How does a small helical protein grip a surface of loops and strands where charged, polar and oily side chains lie together? Covering an oily group is generally favorable, while taking water from a charged one has a cost that must be repaid. That is the problem posed by our target, a putative secreted protein from Sinobacterium.

Target sequence: MKMLTTVASAAFSLTMFAATPAFADFIDLTGHGSLNNSTSNHTLFSNDGTAINISAGSSNIGTSNLEGFGVKTSGGNLSGIQNNETLSFSFGNNVNVTGISFRQWEGPDKATLNSTFGSLTLNDDSCMFCSGQDFDLSLDGISSFNITGASSLSVFYVSGISFENAELPLPASAWLFGSALLGLAAARKKKS

Our starting minibinder has 63 residues and no reliably predicted position on the target: SDIAYLLIAYIYYLIKVRKSRDEGNAEEYELYTRKRDNAREVLISAFKSQGLDELLELFLRIA

In silico complex, binder last:
């Protein structure tokens, strides 16, 4: 009875971990206003611990607590991504990028997303009066991409990235613990 | 149609510039001032490229 209950609990736990071969993950790029114009790159960690390096190349990163990440324009006060300014994102491992969120994005704003899949134009003028826009993406198995302002009317921030880890995100200890529980259950079955 | 869209955008940005100034939101004020000025420049180019010189003259007088 107790052995079967313990094995069932362990199997349930292992099943829940094993049944999630791709974890939806997110990085919130708001709240980092103290980084504004202080560094050309910075590494953040997603909700589930994936490292993401954000780089403005030879420029400093622009940041806003409310809006997110952009590029600090040389000789100006703006910290959002303007025309021909590029913000690059590099993951610590291959991921499936499933979405990107922008703030201060209105209908006239336009961006180019570049990845190993080529260039994708991000443009949606259906909501002129919105101050944000979300795009669904299907960029599977990539480790990096960048966003370039693609219109003379562009001034916006990247506020979030949605992605899935293609690799198992479970720590090695979860596998070792699960293996130990299965081994313990097998050893108890032999007591006769 | 594109010009009408850009005029609506320009007017919206004018409103946002005033609102952000009245609220004392310096970050938004600078951002929307840039968006307004950008929209104005694109409108001028659009009027010129489409040969709409009389509309351009009117726009420059009121904008």
């Amino acid at each position: 009875m107790k052995m079967l209950t313990t094995v069932a609990s362990a199997a349930f736990s292992l099943t829940m971990f094993a049944a999630t071969p791709a974890f939806a993950d997110f990085i919130d790029l708001t709240g980092h206003g103290s980084l504004n114009n202080s560094t050309s790159n910075h590494t953040l960690f997603s909700n589930d611990g994936t490292a993401i390096n954000i780089s403005a190349g030879s420029s400093n990163i622009g940041t806003s607590n409310l809006e997110g990440f952009g590029v600090k324009t040389s000789g100006g006060n703006l910290s959002g991504i303007q025309n021909n300014e590029t913000l690059s994102f590099s993951f610590g491992n291959n991921v499936n990028v499933t979405g990107i969120s922008f703030r201060q994005w209105e209908g006239p704003d336009k961006a180019t997303l570049n990845s190993t899949f080529g260039s994708l134009t991000l443009n949606d003028d259906s909501c002129m009066f919105c101050s944000g826009q979300d795009f669904d993406l299907s960029l599977d198995g990539i480790s990096s991409f960048n966003i370039t302002g693609a219109s003379s009317l562009s001034v916006f921030y990247v506020s979030g990235i949605s992605f899935e880890n293609a690799e198992l995100p479970l720590p090695a200890s979860a596998w070792l613990f699960g293996s130990a529980l299965l081994g313990l259950a097998a050893a108890r079955k032999k007591k006769s | 149609s594109d010009i009408a869209y850009l005029l609506i955008a320009y007017i919206y940005y004018l409103i946002k510039v005033r609102k952000s100034r009245d609220e004392g939101n310096a970050e938004e004020y600078e951002l929307y001032t840039r968006k307004r000025d950008n929209a104005r420049e694109v409108l001028i180019s659009a009027f010129k490229s489409q040969g709409l010189d009389e509309l351009l003259e009117l726009f420059l007088r009121i904008a």

Every structure and outcome here is computed, with no experiment to confirm it. Each trial alters the incumbent, meaning the best design so far, and is compared with it.

## Trial 1: K35F

Is K35F, in binder helix 2, harmful or helpful?

Result: Harmful, the prediction says. An aromatic ring replaces a flexible, positively charged side chain. Neither design has a dependable placement, so contacts cannot explain the loss.

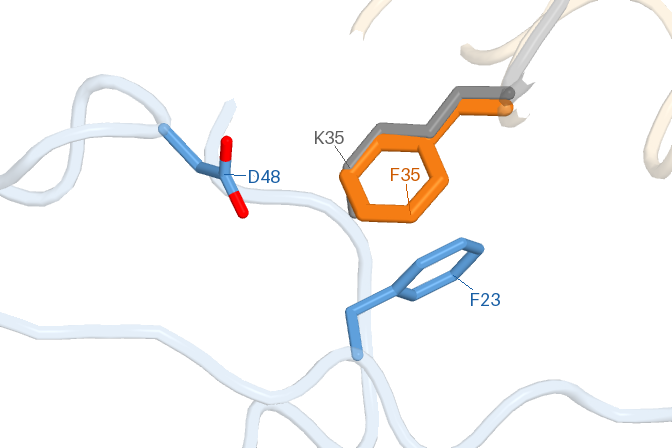
K35F with target F23 and D48, the old binder laid onto the new pose; close-ups show the old side chain gray, the new one orange and target residues blue. Each close-up shows one of several predicted models, with close polar atoms joined by dashes; the discussion ignores those that don't recur across predictions.

## Trial 2: K16R

True or false: K16R, in helix 1, loosens predicted binding.

Result: False; predicted binding is roughly equal. Arginine keeps the positive charge and only grazes target S131. We retain lysine.

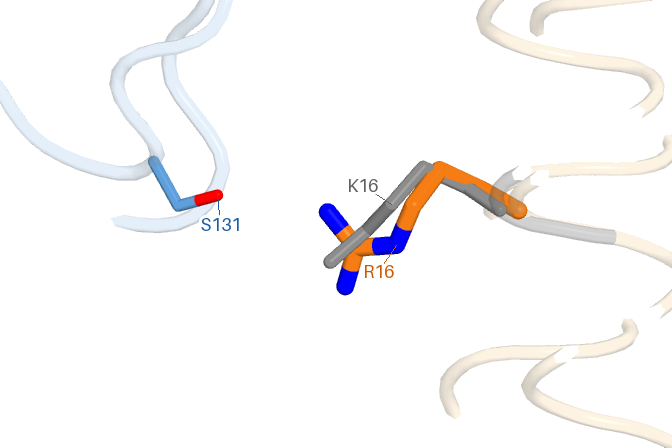
K16R beside target S131.

## Trial 3: Y5W

Would Y5W, in helix 1, make a stronger or a weaker candidate?

Result: Weaker, as modelled. Tryptophan enlarges the ring system and removes the hydroxyl, but with the placement uncertain we cannot say which matters.

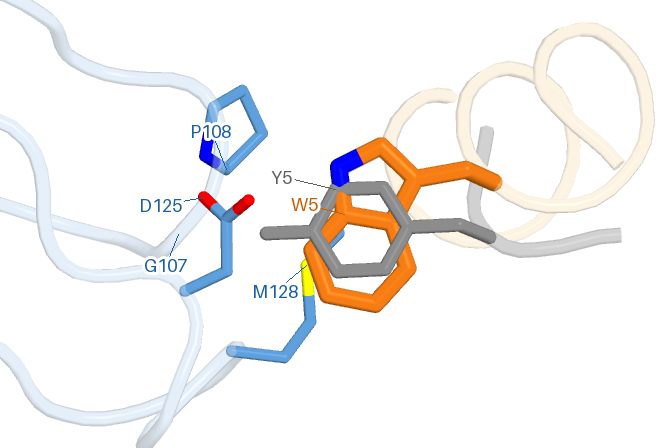
Y5W with target G107, P108, D125 and M128.

## Trial 4: Y5F/K35R

Is Y5F/K35R a stronger or weaker predicted binder than the incumbent?

Result: Weaker, by prediction. Helix 1 loses a hydroxyl while helix 2 gains a bulkier positive group. No trustworthy contacts emerge, and this pair alone cannot apportion the blame.

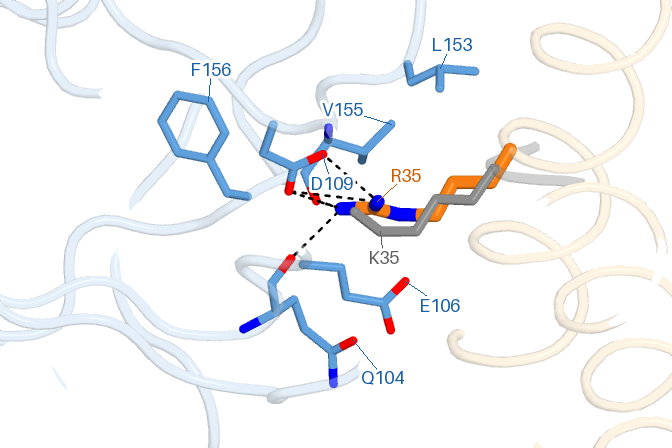
K35R with target Q104, E106, D109 and V155.

## Trial 5: Y5I

Does Y5I harm or help?

Result: It is predicted to harm. Isoleucine offers branched hydrocarbon in place of both ring and hydroxyl, and the binder's position stays unresolved.

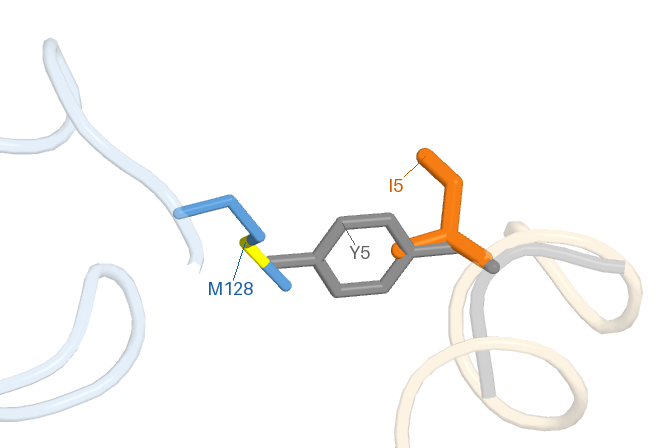
Y5I with target M128, the old binder laid onto the new pose.

## Trial 6: Y5R

True or false: Y5R is expected to bind less tightly than the incumbent.

Result: True, the expected binding is looser. A positive side chain now joins the aromatic and aliphatic replacements in falling short. Perhaps tyrosine's particular combination of ring and hydroxyl matters, though we have no reliable contacts to check.

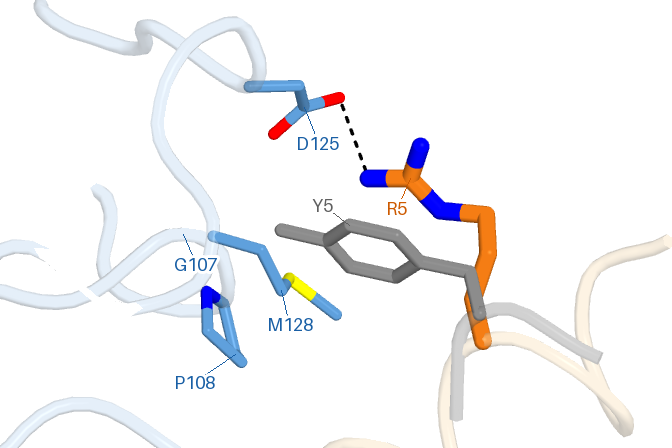
Y5R with target G107, P108, D125 and M128.

## Trial 7: K35R

Would K35R alone make a stronger or a weaker candidate?

Result: Weaker, the computation suggests. The charge is unchanged, so lysine's slimmer shape or compact amine may count. Without a settled pose, that remains an inference.

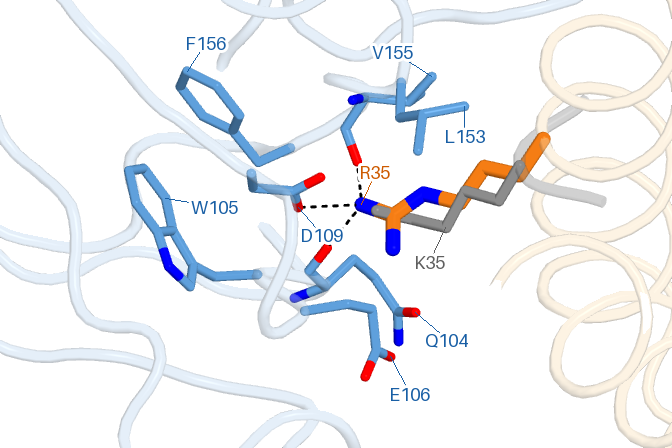
K35R with target Q104, W105, E106, D109 and V155.

## Trial 8: V42A

Is V42A, a change in helix 2, a stronger or weaker predicted binder?

Result: Neither; it is modelled about on par. Trimming two methyl groups leaves the placement uncertain, and the starting design remains the incumbent.

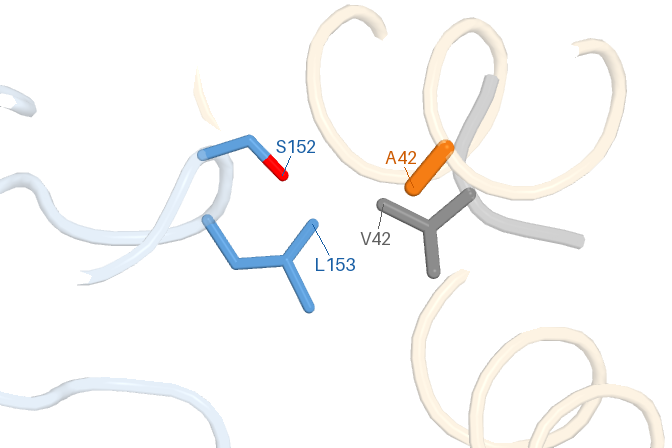
V42A with target S152 and L153.

## Trial 9: A39V

Is A39V, in helix 2, harmful or helpful?

Result: Helpful, by a large predicted margin. The binder now takes a well-defined position, with its V39 against target L153. Valine's extra methyl groups plausibly reach this oily loop residue better than alanine can. A39V becomes the incumbent.

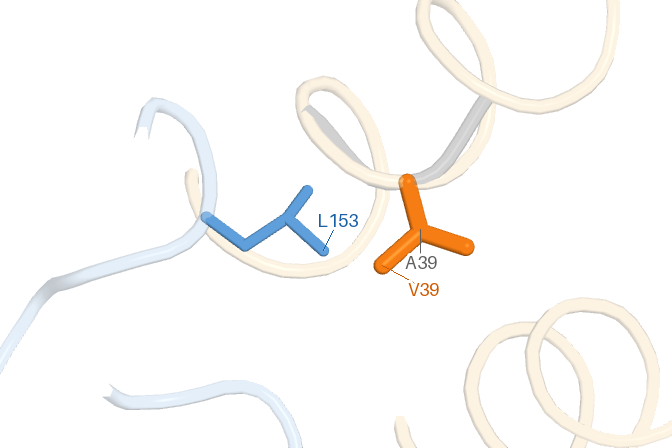
A39V beside target L153.

## Trial 10: Y12K/V42L

True or false: Y12K/V42L weakens modelled binding.

Result: True, modelled binding is far weaker. In the incumbent, Y12 on helix 1 rests against target M128 and F129, and binder V42 meets target L153. The variant loses its defined pose. Lysine may suit that oily patch poorly, or leucine may crowd its neighbor; we cannot separate the two.

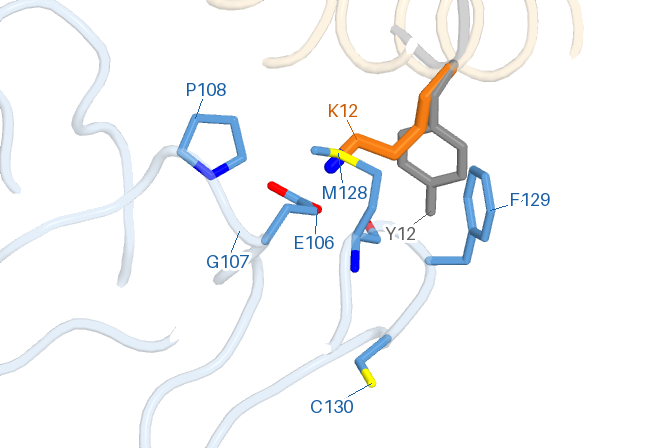
Y12K laid onto the earlier design's pose, with target E106, M128 and F129.

## Trial 11: E30H/K35M

Would E30H/K35M, both in helix 2, make a stronger or a weaker candidate?

Result: Much weaker, by prediction. Binder E30 had leaned on target N77. Binder K35 had formed salt bridges with target E106 and D109, hydrogen-bonded to the backbone of Q104 and V155, and nestled against E106 and V155. The variant cannot be placed reliably. Methionine's lack of a charged amine is a likely cause, although E30H may contribute.

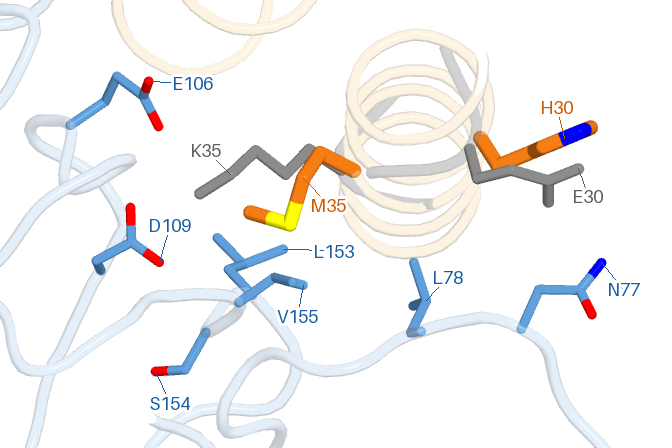
E30H/K35M laid onto the earlier design's pose, with target N77, L78, E106, D109 and V155.

## Trial 12: E28M

Is E28M, a change in helix 2, a stronger or weaker predicted binder than the incumbent?

Result: Stronger, as computed. Binder E28 had put a negative charge near target E67, itself negative. Methionine instead lies against E67 and Q104, probably exchanging repulsion for useful packing. The gain comes even though binder Y32 loses its hydrogen bond to target E106 and binder K35 loses its packing there. We carry E28M forward with A39V.

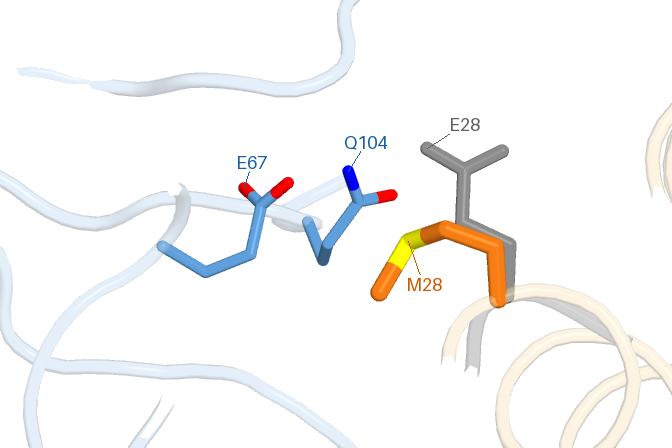
E28M with target E67 and Q104.

## Trial 13: Y32K

Is Y32K, in helix 2, harmful or helpful?

Result: Neither, going by the prediction. Lysine preserves tyrosine's hydrogen bond to target Q104 and adds a salt bridge with target E106. Why no gain? Perhaps the cost of dehydrating the charges and restraining a flexible chain cancels the attraction. The incumbent stands.

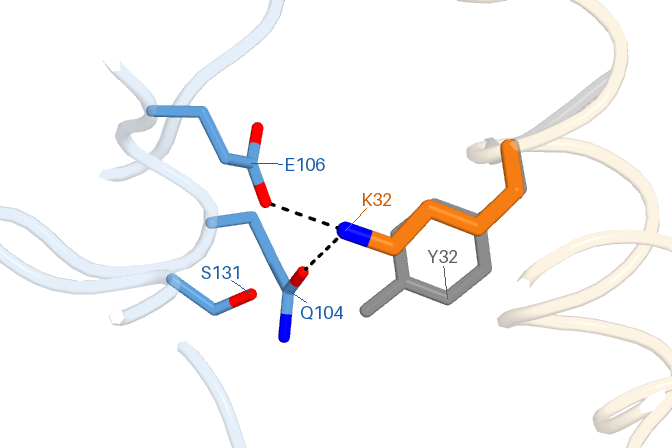
Y32K with target Q104, E106 and S131.

## Trial 14: K35L

True or false: K35L is predicted to bind less tightly than the incumbent.

Result: True, and the predicted loss is large. Leucine can reproduce neither lysine's salt bridges to target E106 and D109 nor its hydrogen bonds to the backbone of Q104 and V155. The pose becomes uncertain, and this time position 35 alone is responsible. Hydrocarbon seems a poor substitute for an amine surrounded by oxygen atoms.

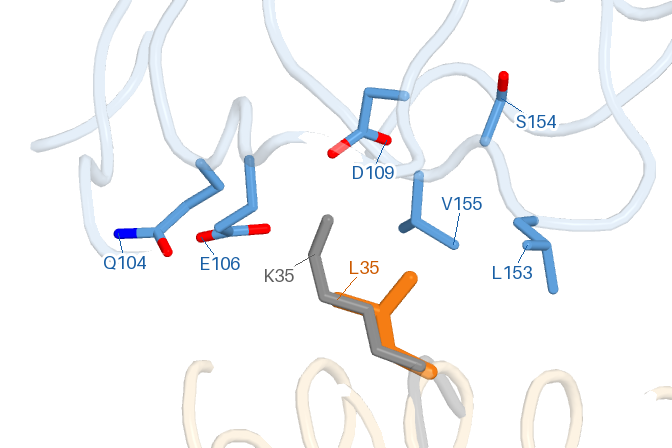
K35L laid onto the earlier design's pose, with target Q104, E106, D109 and V155.

## Trial 15: Y32H/V42S

Would Y32H/V42S make a stronger or a weaker candidate?

Result: Weaker, as modelled. Histidine maintains the hydrogen bond to target Q104. Where valine had packed against target L153, the small, polar serine only brushes S152 and L153, and elsewhere binder A9 loses its contact with target M128. Reduced hydrophobic packing is a reasonable explanation, but neither substitution is isolated.

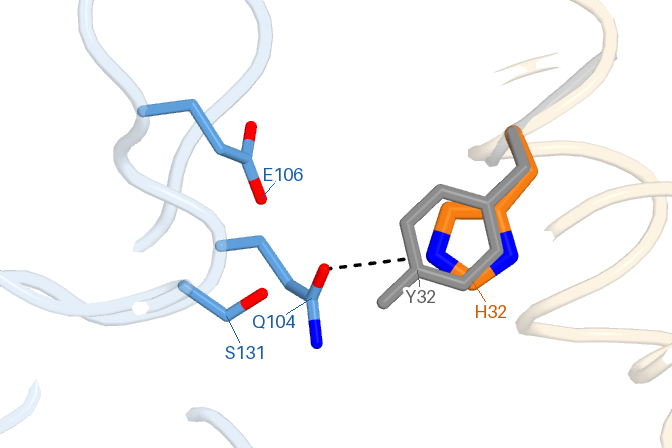
Y32H with target Q104, E106 and S131.

## Trial 16: K35A

Is K35A a stronger or weaker predicted binder than the incumbent?

Result: Far weaker, by computation, with no dependable pose. Alanine lacks both the amine that engaged target E106, D109 and the nearby backbone, and the long chain that lay against target V155. Since so small a residue also fails, crowding alone is unlikely to explain the losses at this position.

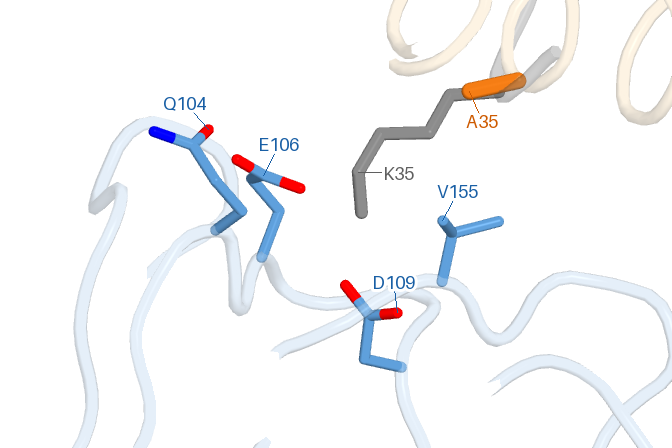
K35A laid onto the earlier design's pose, with target Q104, E106, D109 and V155.

## Trial 17: A9E

Is A9E, in helix 1, harmful or helpful?

Result: Very harmful, the prediction says. Alanine's methyl group had touched target M128; with glutamate, the binder has no clear placement. A carboxylate would presumably shed water beside this oily residue with little in return.

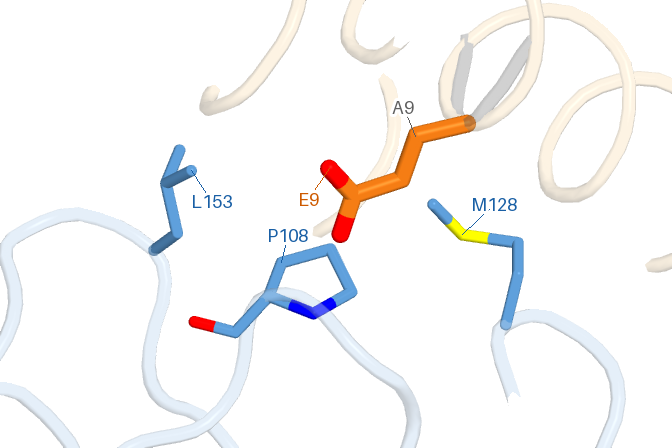
A9E laid onto the earlier design's pose, with target P108, M128 and L153.

## Trial 18: A9F/Y32K

True or false: A9F/Y32K is expected to bind less tightly than the incumbent.

Result: False; it is expected to bind more tightly. Where alanine met only target M128, binder F9 spreads across E106, P108, M128 and F129. Binder K32 again keeps the hydrogen bond to target Q104 and adds a salt bridge with E106. Because Y32K alone made little difference, the ring's broader packing probably supplies the gain, though the two could cooperate. Both are kept.

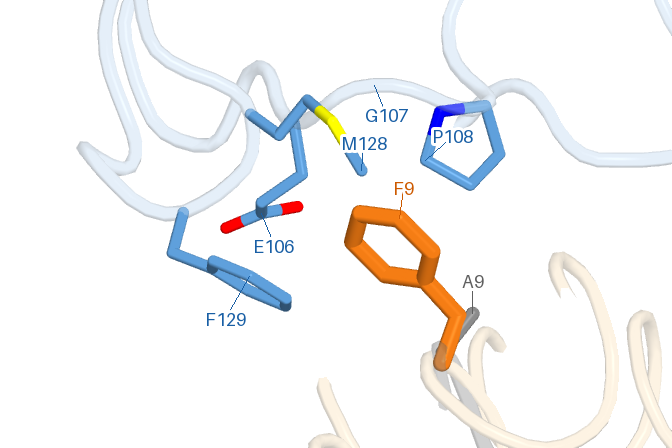
A9F with target E106, G107, P108, M128 and F129.

## What does this target want?

The best design overall is A9F/E28M/Y32K/A39V, which has a confidently modelled interface and is predicted to bind far better than the start: SDIAYLLIFYIYYLIKVRKSRDEGNAEMYELKTRKRDNVREVLISAFKSQGLDELLELFLRIA

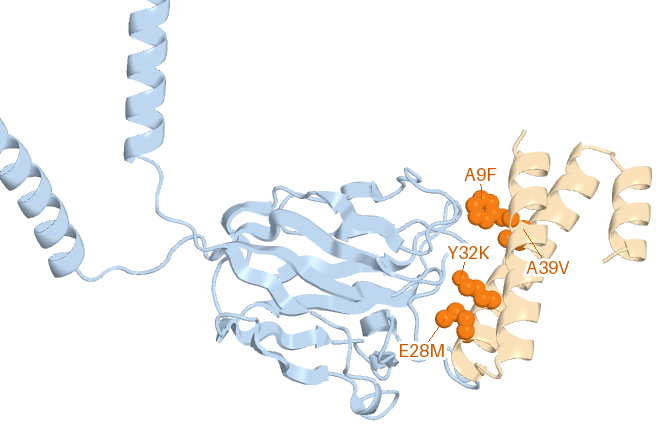
The whole final complex, with the target pale blue, the binder pale orange and the side chains of A9F/E28M/Y32K/A39V as orange spheres.

The predictions favor lysine at binder position 35, where its amine joins target E106, D109 and the backbone of Q104 and V155. Every replacement tried does worse, even arginine. Nearby, they favor neutral methionine over glutamate at binder position 28, close to target E67 and Q104. Position 32 is more forgiving, accepting tyrosine or lysine as a hydrogen-bond partner for target Q104.

Along helix 1, they favor aromatic rings facing target P108, M128 and F129. Binder F9 packs broadly there, I8 adds contact with F129, and the tyrosines Y5 and Y12 combine packing with hydrogen bonds to the backbone of target G107 and F129, respectively.

Near target L153, they favor modest hydrophobic residues on helix 2. Valine at 39 brings the large gain, although in the final model L153 is packed by binder N38 and V42, so V39's lasting role may be indirect.

What should we avoid? The predictions argue against replacing binder K35 or Y5 and against acidic side chains at 9 or 28. On the less certain evidence of paired substitutions, they also discourage lysine at 12 and serine or leucine at 42.